The target is a YdhG-like domain-containing protein from the Terrabacteria group, possibly a single domain of it: MHVFEEYLKSIKDDSNRTIMRNLLDWVIATFPMLDTKIAWNQPHFVHEGTFIIAFTHAKAHLSVAPEYKAIDEFKKEIKDRKYLSTNFIFKIKWHQIIDLDLIKRIIEFNMKDKAGYKTYWRKSNLTT

The starting binder is a nanobody: EVQLLESGGGEVQPGGSLRLSCAASGFTISTYVMSWYRQAPGKQREWVSTILPYGFASYAESVKGRFTISRDNAKNTLYLQMSSLRAEDTAVYYCAAQDPYRGGKPGPSESYYDYWGQGTLVTVKP

A model of the two together, with the target as the first chain:
Amino acid sequence: MHVFEEYLKSIKDDSNRTIMRNLLDWVIATFPMLDTKIAWNQPHFVHEGTFIIAFTHAKAHLSVAPEYKAIDEFKKEIKDRKYLSTNFIFKIKWHQIIDLDLIKRIIEFNMKDKAGYKTYWRKSNLTT
Amino acid sequence: EVQLLESGGGEVQPGGSLRLSCAASGFTISTYVMSWYRQAPGKQREWVSTILPYGFASYAESVKGRFTISRDNAKNTLYLQMSSLRAEDTAVYYCAAQDPYRGGKPGPSESYYDYWGQGTLVTVKP
């Protein structure tokens, strides 16, 4: 049984549900060392106890939540793909192509940057 | 010392609205997982809503579409806007926070939250 099946059922539009399923399946297959769980009704990917990335959906887009430091690190590439972003998430409209290489590099960045991390979240120290 | 102080509870007619506030001191709410819980008479405390450090809000199914969680970082205050209130929303509402410096944990288990307020009562008249 797919670990995110209940989450996926909450996506009303069949095409959007398939897009999200394919994305989540791709992350699982590409990063088998990541732990998966549903937290606060959203899919989370975790490595050695620390948060790496989460995904969620809205009517018009999916959202990618990789914490602020990853958004800042990849700000130019996110903008070049014309993904709307805040300081904490970026949004991929359902009609946009999902840049899987970008997502892969974001996950790799977080795994490396958070190596040895003892807390679930990054500390918001300061930097912003 | 950390404190969470809820306010804004009261009596309301079915279909009415209330806005709960949770004033936080001793930490900056923008970087914490902030949640609302509620406990109806004779029942276990249940998760209502959460706003995550990255700004995404999540809701229990029973309140989705009727309640909105938000925060004002300048006032260091968490809000719960409640509308279309029903008798089953009658409960003591609690503000809770998960401290990222104490590790944080994923999900709405009560044991994952480090700080709790004393609660504010919401009564929806029959």

The target site combines strand residues, including Gln42, His44, Phe51, Ala54, Thr56 and Ala65, with loops that carry Trp40, Phe88, Ile89 and the stretch from Thr119 to Thr128. Numbering runs sequentially along each chain and follows no antibody scheme. Mutations are always in the binder, and each mutant is built on and compared with the best design so far, called the working design. All structures and binding effects here are computed, not measured.

In silico, the CDR2 mutations Leu52 to Gly, Tyr54 to Gly and Phe56 to Tyr should together lower affinity. Neither the starting nanobody nor this mutant can be placed reliably on the target, so contacts offer no explanation. The glycines may simply loosen the loop.

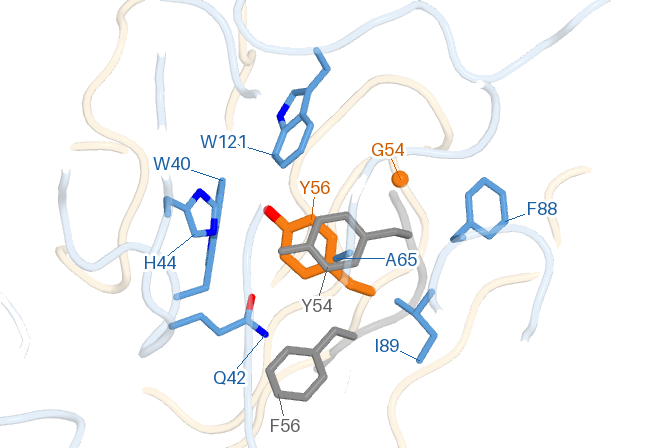
Phe56 to Tyr and Tyr54 to Gly near target Trp40, Phe88 and Trp121, with old side chains gray, new ones orange and target residues blue. Here and below, any dashes link polar atoms that lie close in one sampled model; a bond that most other predictions lack is treated as absent in the text.

If Val33 to Phe, Pro53 to Tyr, Gly104 to Gln and Gly107 to Val are tested together, they should come out behind the working design. They add bulk to all three CDRs, yet the binding mode stays unresolved.

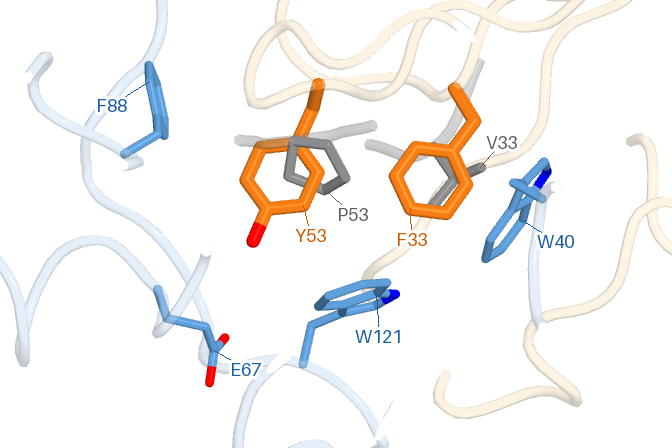
Pro53 to Tyr and Val33 to Phe, with target Trp40, Glu67, Phe88 and Trp121.

Leu52 to Met, taken alone, impairs predicted binding. A branched CDR2 side chain becomes a flexible one of similar size, but without a trustworthy complex the cause is unclear.

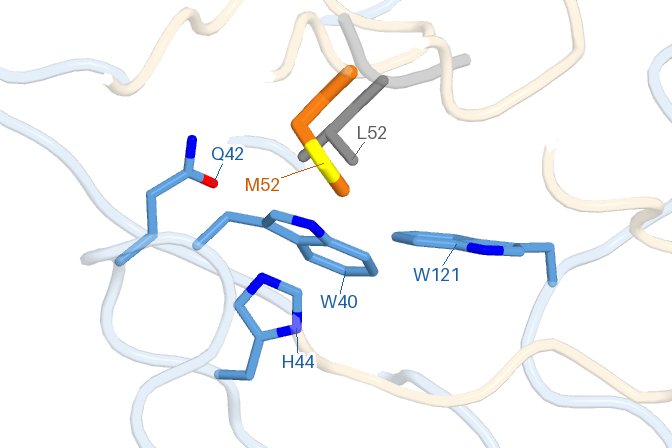
Leu52 to Met, with target Trp40, Gln42, His44 and Trp121.

Ser58 to Phe in CDR2, with Arg102 to Ser, Pro106 to Tyr and Ser111 to Glu in CDR3, is predicted to reduce affinity. The nanobody still finds no convincing orientation, and the starting sequence remains the working design.

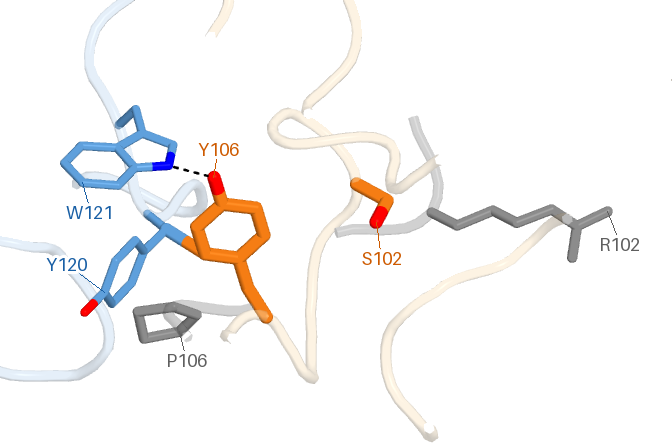
Pro106 to Tyr and Arg102 to Ser near target Tyr120 and Trp121, with the old binder laid onto the new pose.

Adding Thr31 to Asn, Tyr54 to Pro and Ser58 to Ala should make modelled binding tighter. A credible complex now appears. In CDR1, Asn31 lies against target Lys123 and hydrogen-bonds to the backbone of target Ser124. In CDR2, Pro54 meets target Phe51 and Trp121, while Ala58 rests on target Trp40. Proline stiffens a loop and sits well against aromatic rings, which may help, though no single mutation can take the credit. All three are carried forward.

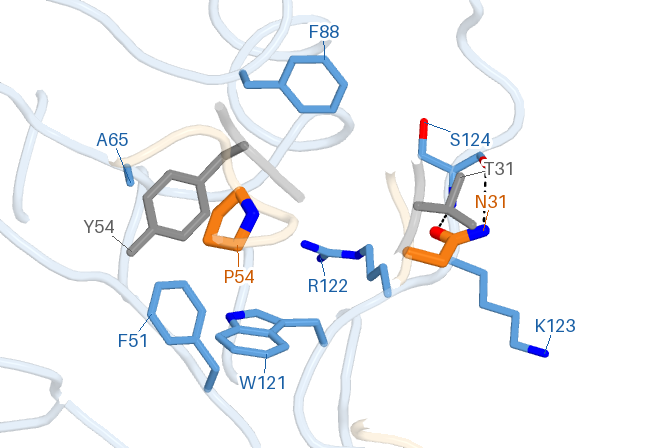
Tyr54 to Pro and Thr31 to Asn, with target Phe51, Trp121, Lys123 and Ser124.

Phe56 to Met is likely an improvement. The old CDR2 ring spreads over target Gln42, Ala54, Phe55, Thr56, Ser63, Val64, Ala65 and Ile89. Of these, methionine keeps Gln42, Ala54, Thr56 and Ala65, and it also reaches target Phe51. A flexible hydrophobic chain may follow this strand surface more comfortably than a rigid ring does. Met56 joins the working design.

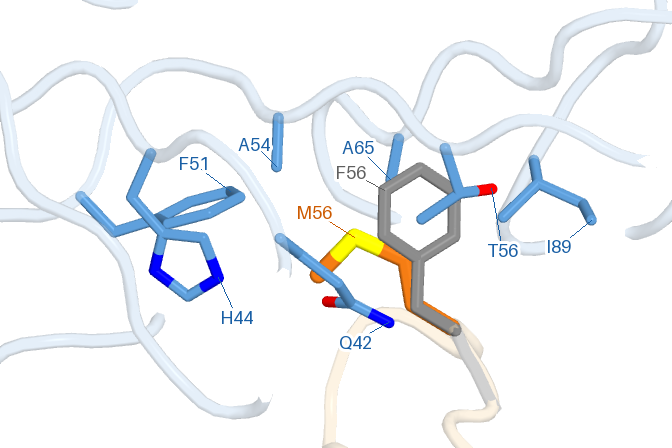
Phe56 to Met, with target Gln42, Phe51, Ala54, Thr56 and Ala65.

In silico, Arg102 to Asp should lower affinity sharply. This CDR3 arginine has no lasting contact with the target, yet reversing its charge leaves the binder without a reliable placement. The contacts do not explain this, and loop shape or longer-range electrostatics may be involved.

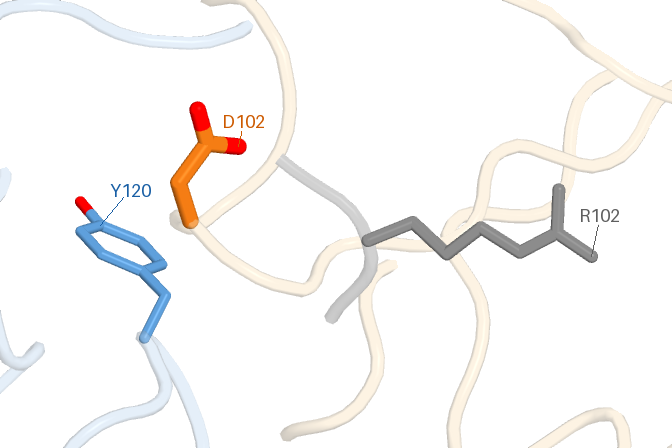
Arg102 to Asp near target Tyr120, overlaid on the working design's pose.

If Thr50 to Arg, Gly55 to Ala and Gly107 to Ala are tested, they should come out far behind the working design. Binder Thr50 sits against target Trp40, Gly107 grazes the same ring, and Gly55 brushes target Phe88 and Ile89. Every replacement is larger and the complex becomes uncertain, so crowding is a plausible cause.

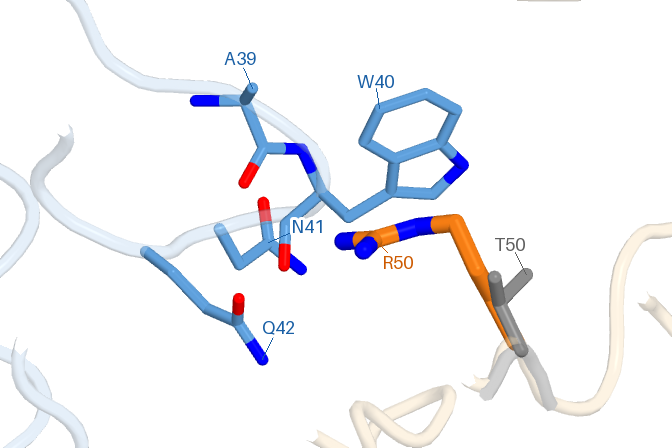
Thr50 to Arg near target Trp40, Asn41 and Gln42, overlaid on the working design's pose.

Thr50 to Met, Tyr59 to Thr, Gln98 to Trp and Gly107 to Ile, taken together, severely impair predicted binding. Binder Tyr59 only skims target Asn41, but the other three positions all border target Trp40, and all three grow. No dependable binding mode remains, again suggesting limited room around that tryptophan.

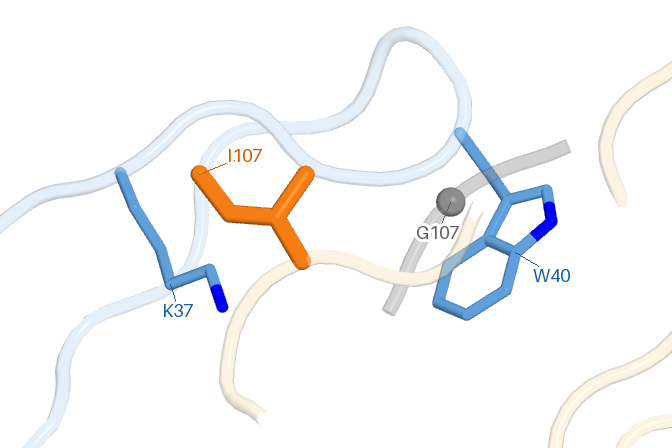
Gly107 to Ile near target Lys37 and Trp40, overlaid on the working design's pose.

Pro108 to Ile, compared with the working design, is predicted to reduce affinity. The CDR3 proline leans on target Trp40, whereas isoleucine finds no steady partner. Elsewhere, binder Pro106 settles against Trp40, and binder Tyr101 gains packing with target Trp121 and a hydrogen bond to its backbone. These gains apparently fail to repay the loss of the proline.

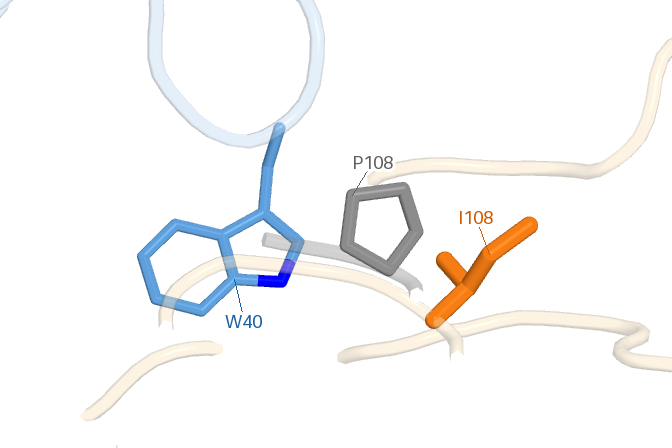
Pro108 to Ile, with target Trp40.

Introducing Pro100 to Ser should make modelled binding much weaker. This CDR3 proline lies against target Trp121, and with serine the nanobody can no longer be placed with confidence. The small polar residue probably gives up both nonpolar contact and backbone rigidity.

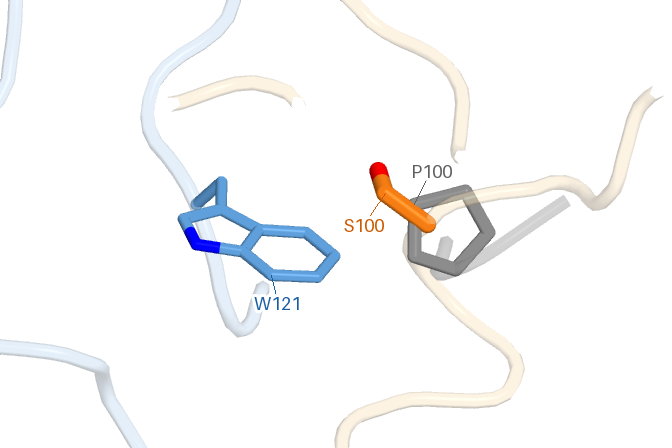
Pro100 to Ser, with target Trp121.

The combination of Asn31 to Arg, Pro54 to Phe, Pro100 to Gly and Pro106 to Phe is likely a major setback. It removes the asparagine bonded to target Ser124, two prolines that meet target Trp121, and another that lightly touches target Lys37 and Trp40. The pose becomes unreliable. Losing Pro100 might be enough, given the serine result, but the effects cannot be separated.

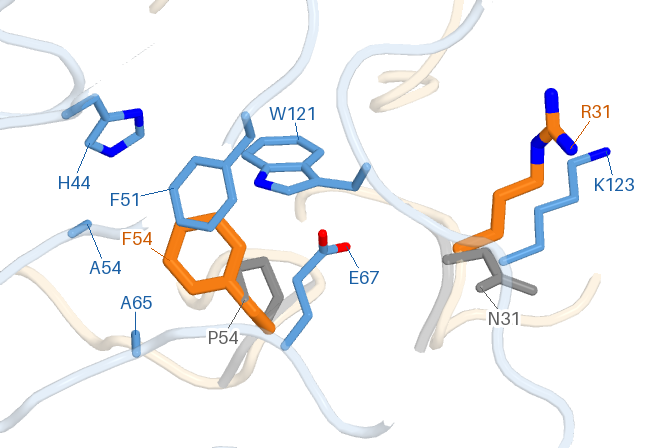
Pro54 to Phe and Asn31 to Arg near target Phe51, Trp121 and Lys123, overlaid on the working design's pose.

In silico, Asn31 to Thr, Pro54 to Tyr, Ala58 to Asn and Ser111 to Glu should lower affinity greatly. Binder positions 31 and 54 revert to their starting residues, and a polar amide replaces the methyl group on target Trp40, while Ser111 has no regular contact to lose. The placement is again doubtful, consistent with the earlier trio helping to seat the binder.

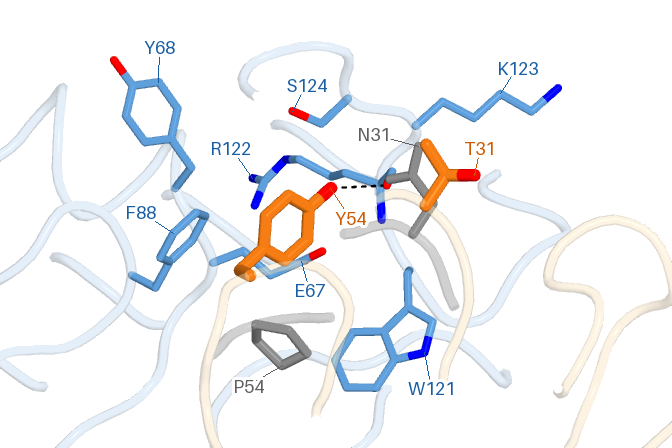
Pro54 to Tyr and Asn31 to Thr, with target Glu67, Trp121, Lys123 and Ser124.

If Ile29 to Val, Leu52 to Met, Ala57 to Ile and Gly104 to Asp are tested, they should come out ahead of the working design. Met52 contacts target Trp40 and Trp121 as leucine does, Ile57 keeps its backbone hydrogen bond to target Gln42, and positions 29 and 104 still make no steady contact.

The differences appear nearby. Target Trp40 loses binder Ala58 but gains packing from framework Trp47 and a hydrogen bond from Thr50, while binder Met56 trades target Gln42 for His44. A subtle reseating may explain the gain. Met52 alone is unfavorable in the starting sequence, so either its effect depends on context or its companions outweigh it. All four mutations are carried forward.

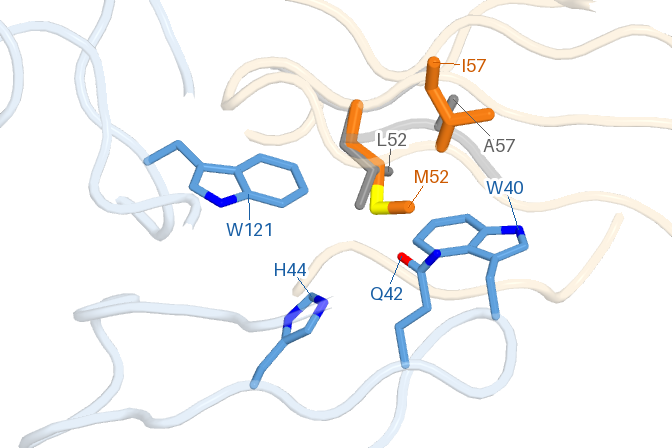
Leu52 to Met and Ala57 to Ile, with target Trp40, Gln42, His44 and Trp121.

Tyr101 to Val strongly impairs predicted binding. The CDR3 tyrosine lies along target Thr119 and Lys123 and hydrogen-bonds to the backbone of target Arg122. Valine, short and without a polar group, scarcely reaches Thr119. The bond from binder Thr50 to target Trp40 also goes, as does the packing of binder Pro106 on target Trp121. New contacts between framework Asn73 and target Thr128 evidently do not compensate.

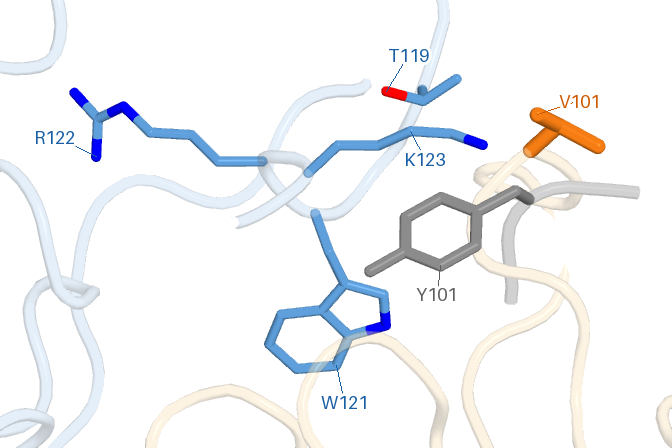
Tyr101 to Val, with target Thr119, Trp121, Arg122 and Lys123.

Asn31 to Arg, Met56 to Phe and Pro106 to Phe are together predicted to reduce affinity drastically. In the working design, Pro106 now nestles against target Tyr120 and Trp121, with its backbone hydrogen-bonded to target Lys37. The mutant adds bulk there, on the target strands and beside target Ser124, and it has no convincing pose. Any of the three changes could be responsible.

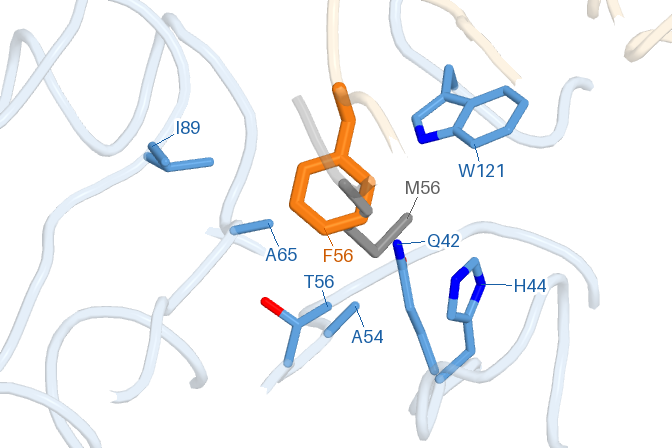
Met56 to Phe, with target Gln42, His44, Ala54, Thr56 and Ala65.

Adding Ser30 to Val should make modelled binding tighter. The CDR1 serine only brushes target Phe88, Ser124 and Leu126, whereas valine packs against Phe88. Its methyl groups probably suit that aromatic ring better than a hydroxyl does. Val30 enters the working design.

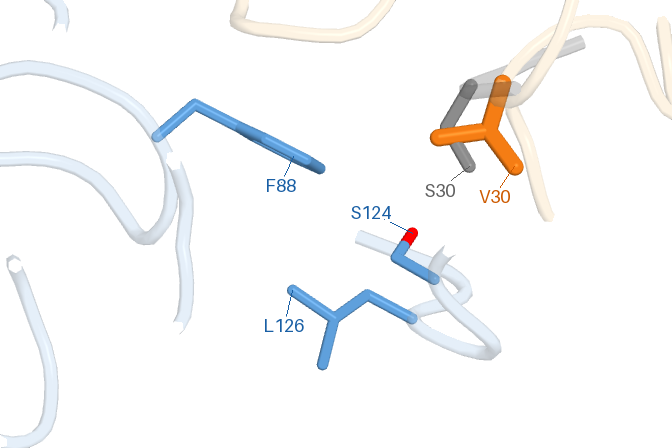
Ser30 to Val, with target Phe88, Ser124 and Leu126.

Gln98 to Ile is likely a setback. Isoleucine turns this CDR3 position's glancing contact with target Trp40 into real packing, so contacts alone would suggest the opposite. Glutamine may help shape the loop in a way that hydrophobic replacements cannot, and it is retained.

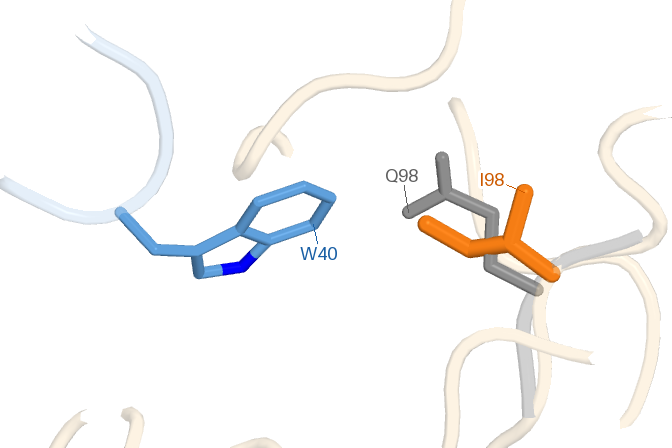
Gln98 to Ile, with target Trp40.

The best design overall carries Val29, Val30, Asn31, Met52, Pro54, Met56, Ile57, Ala58 and Asp104. It is predicted to bind far better than the start, with moderate confidence in its interface: EVQLLESGGGEVQPGGSLRLSCAASGFTVVNYVMSWYRQAPGKQREWVSTIMPPGMIAYAESVKGRFTISRDNAKNTLYLQMSSLRAEDTAVYYCAAQDPYRGDKPGPSESYYDYWGQGTLVTVKP

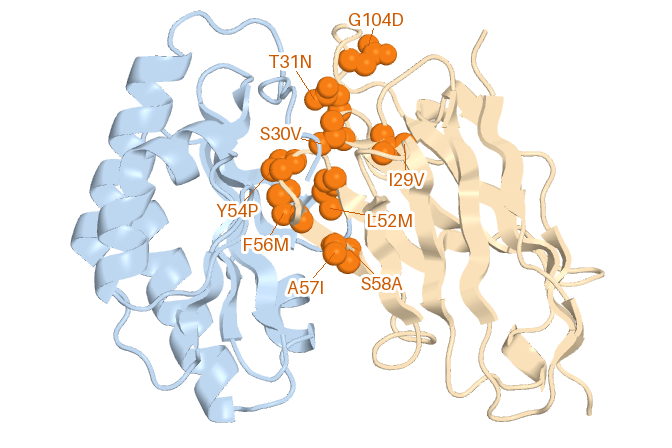
The final complex, with the target pale blue, the binder pale orange and side chains that differ from the start as orange spheres.

The predictions favor a binder that fits closely around target Trp40 and Trp121. Binder Val33 and Met52 touch both rings. Trp47, Thr50 and Pro108 pack against the first, with hydrogen bonds from Thr50 and Tyr113, while binder prolines 53, 54, 100 and 106 gather around the second. Single mutations support proline at binder positions 100 and 108, tyrosine at 101 to reach along the target loop, flexible methionine at 56 on the strands, and a small hydrophobic residue at 30 against target Phe88. Hydrogen bonds from binder Asn31 and the backbones of Ile57 and Ala74 go to target Ser124, Gln42 and Thr127, respectively.

The predictions disfavor replacing the interface prolines, shortening Tyr101 or reversing the charge of Arg102. They also caution against larger or more hydrophobic side chains at binder positions 50, 98 and 107 beside target Trp40, although much of that evidence comes from combined mutations.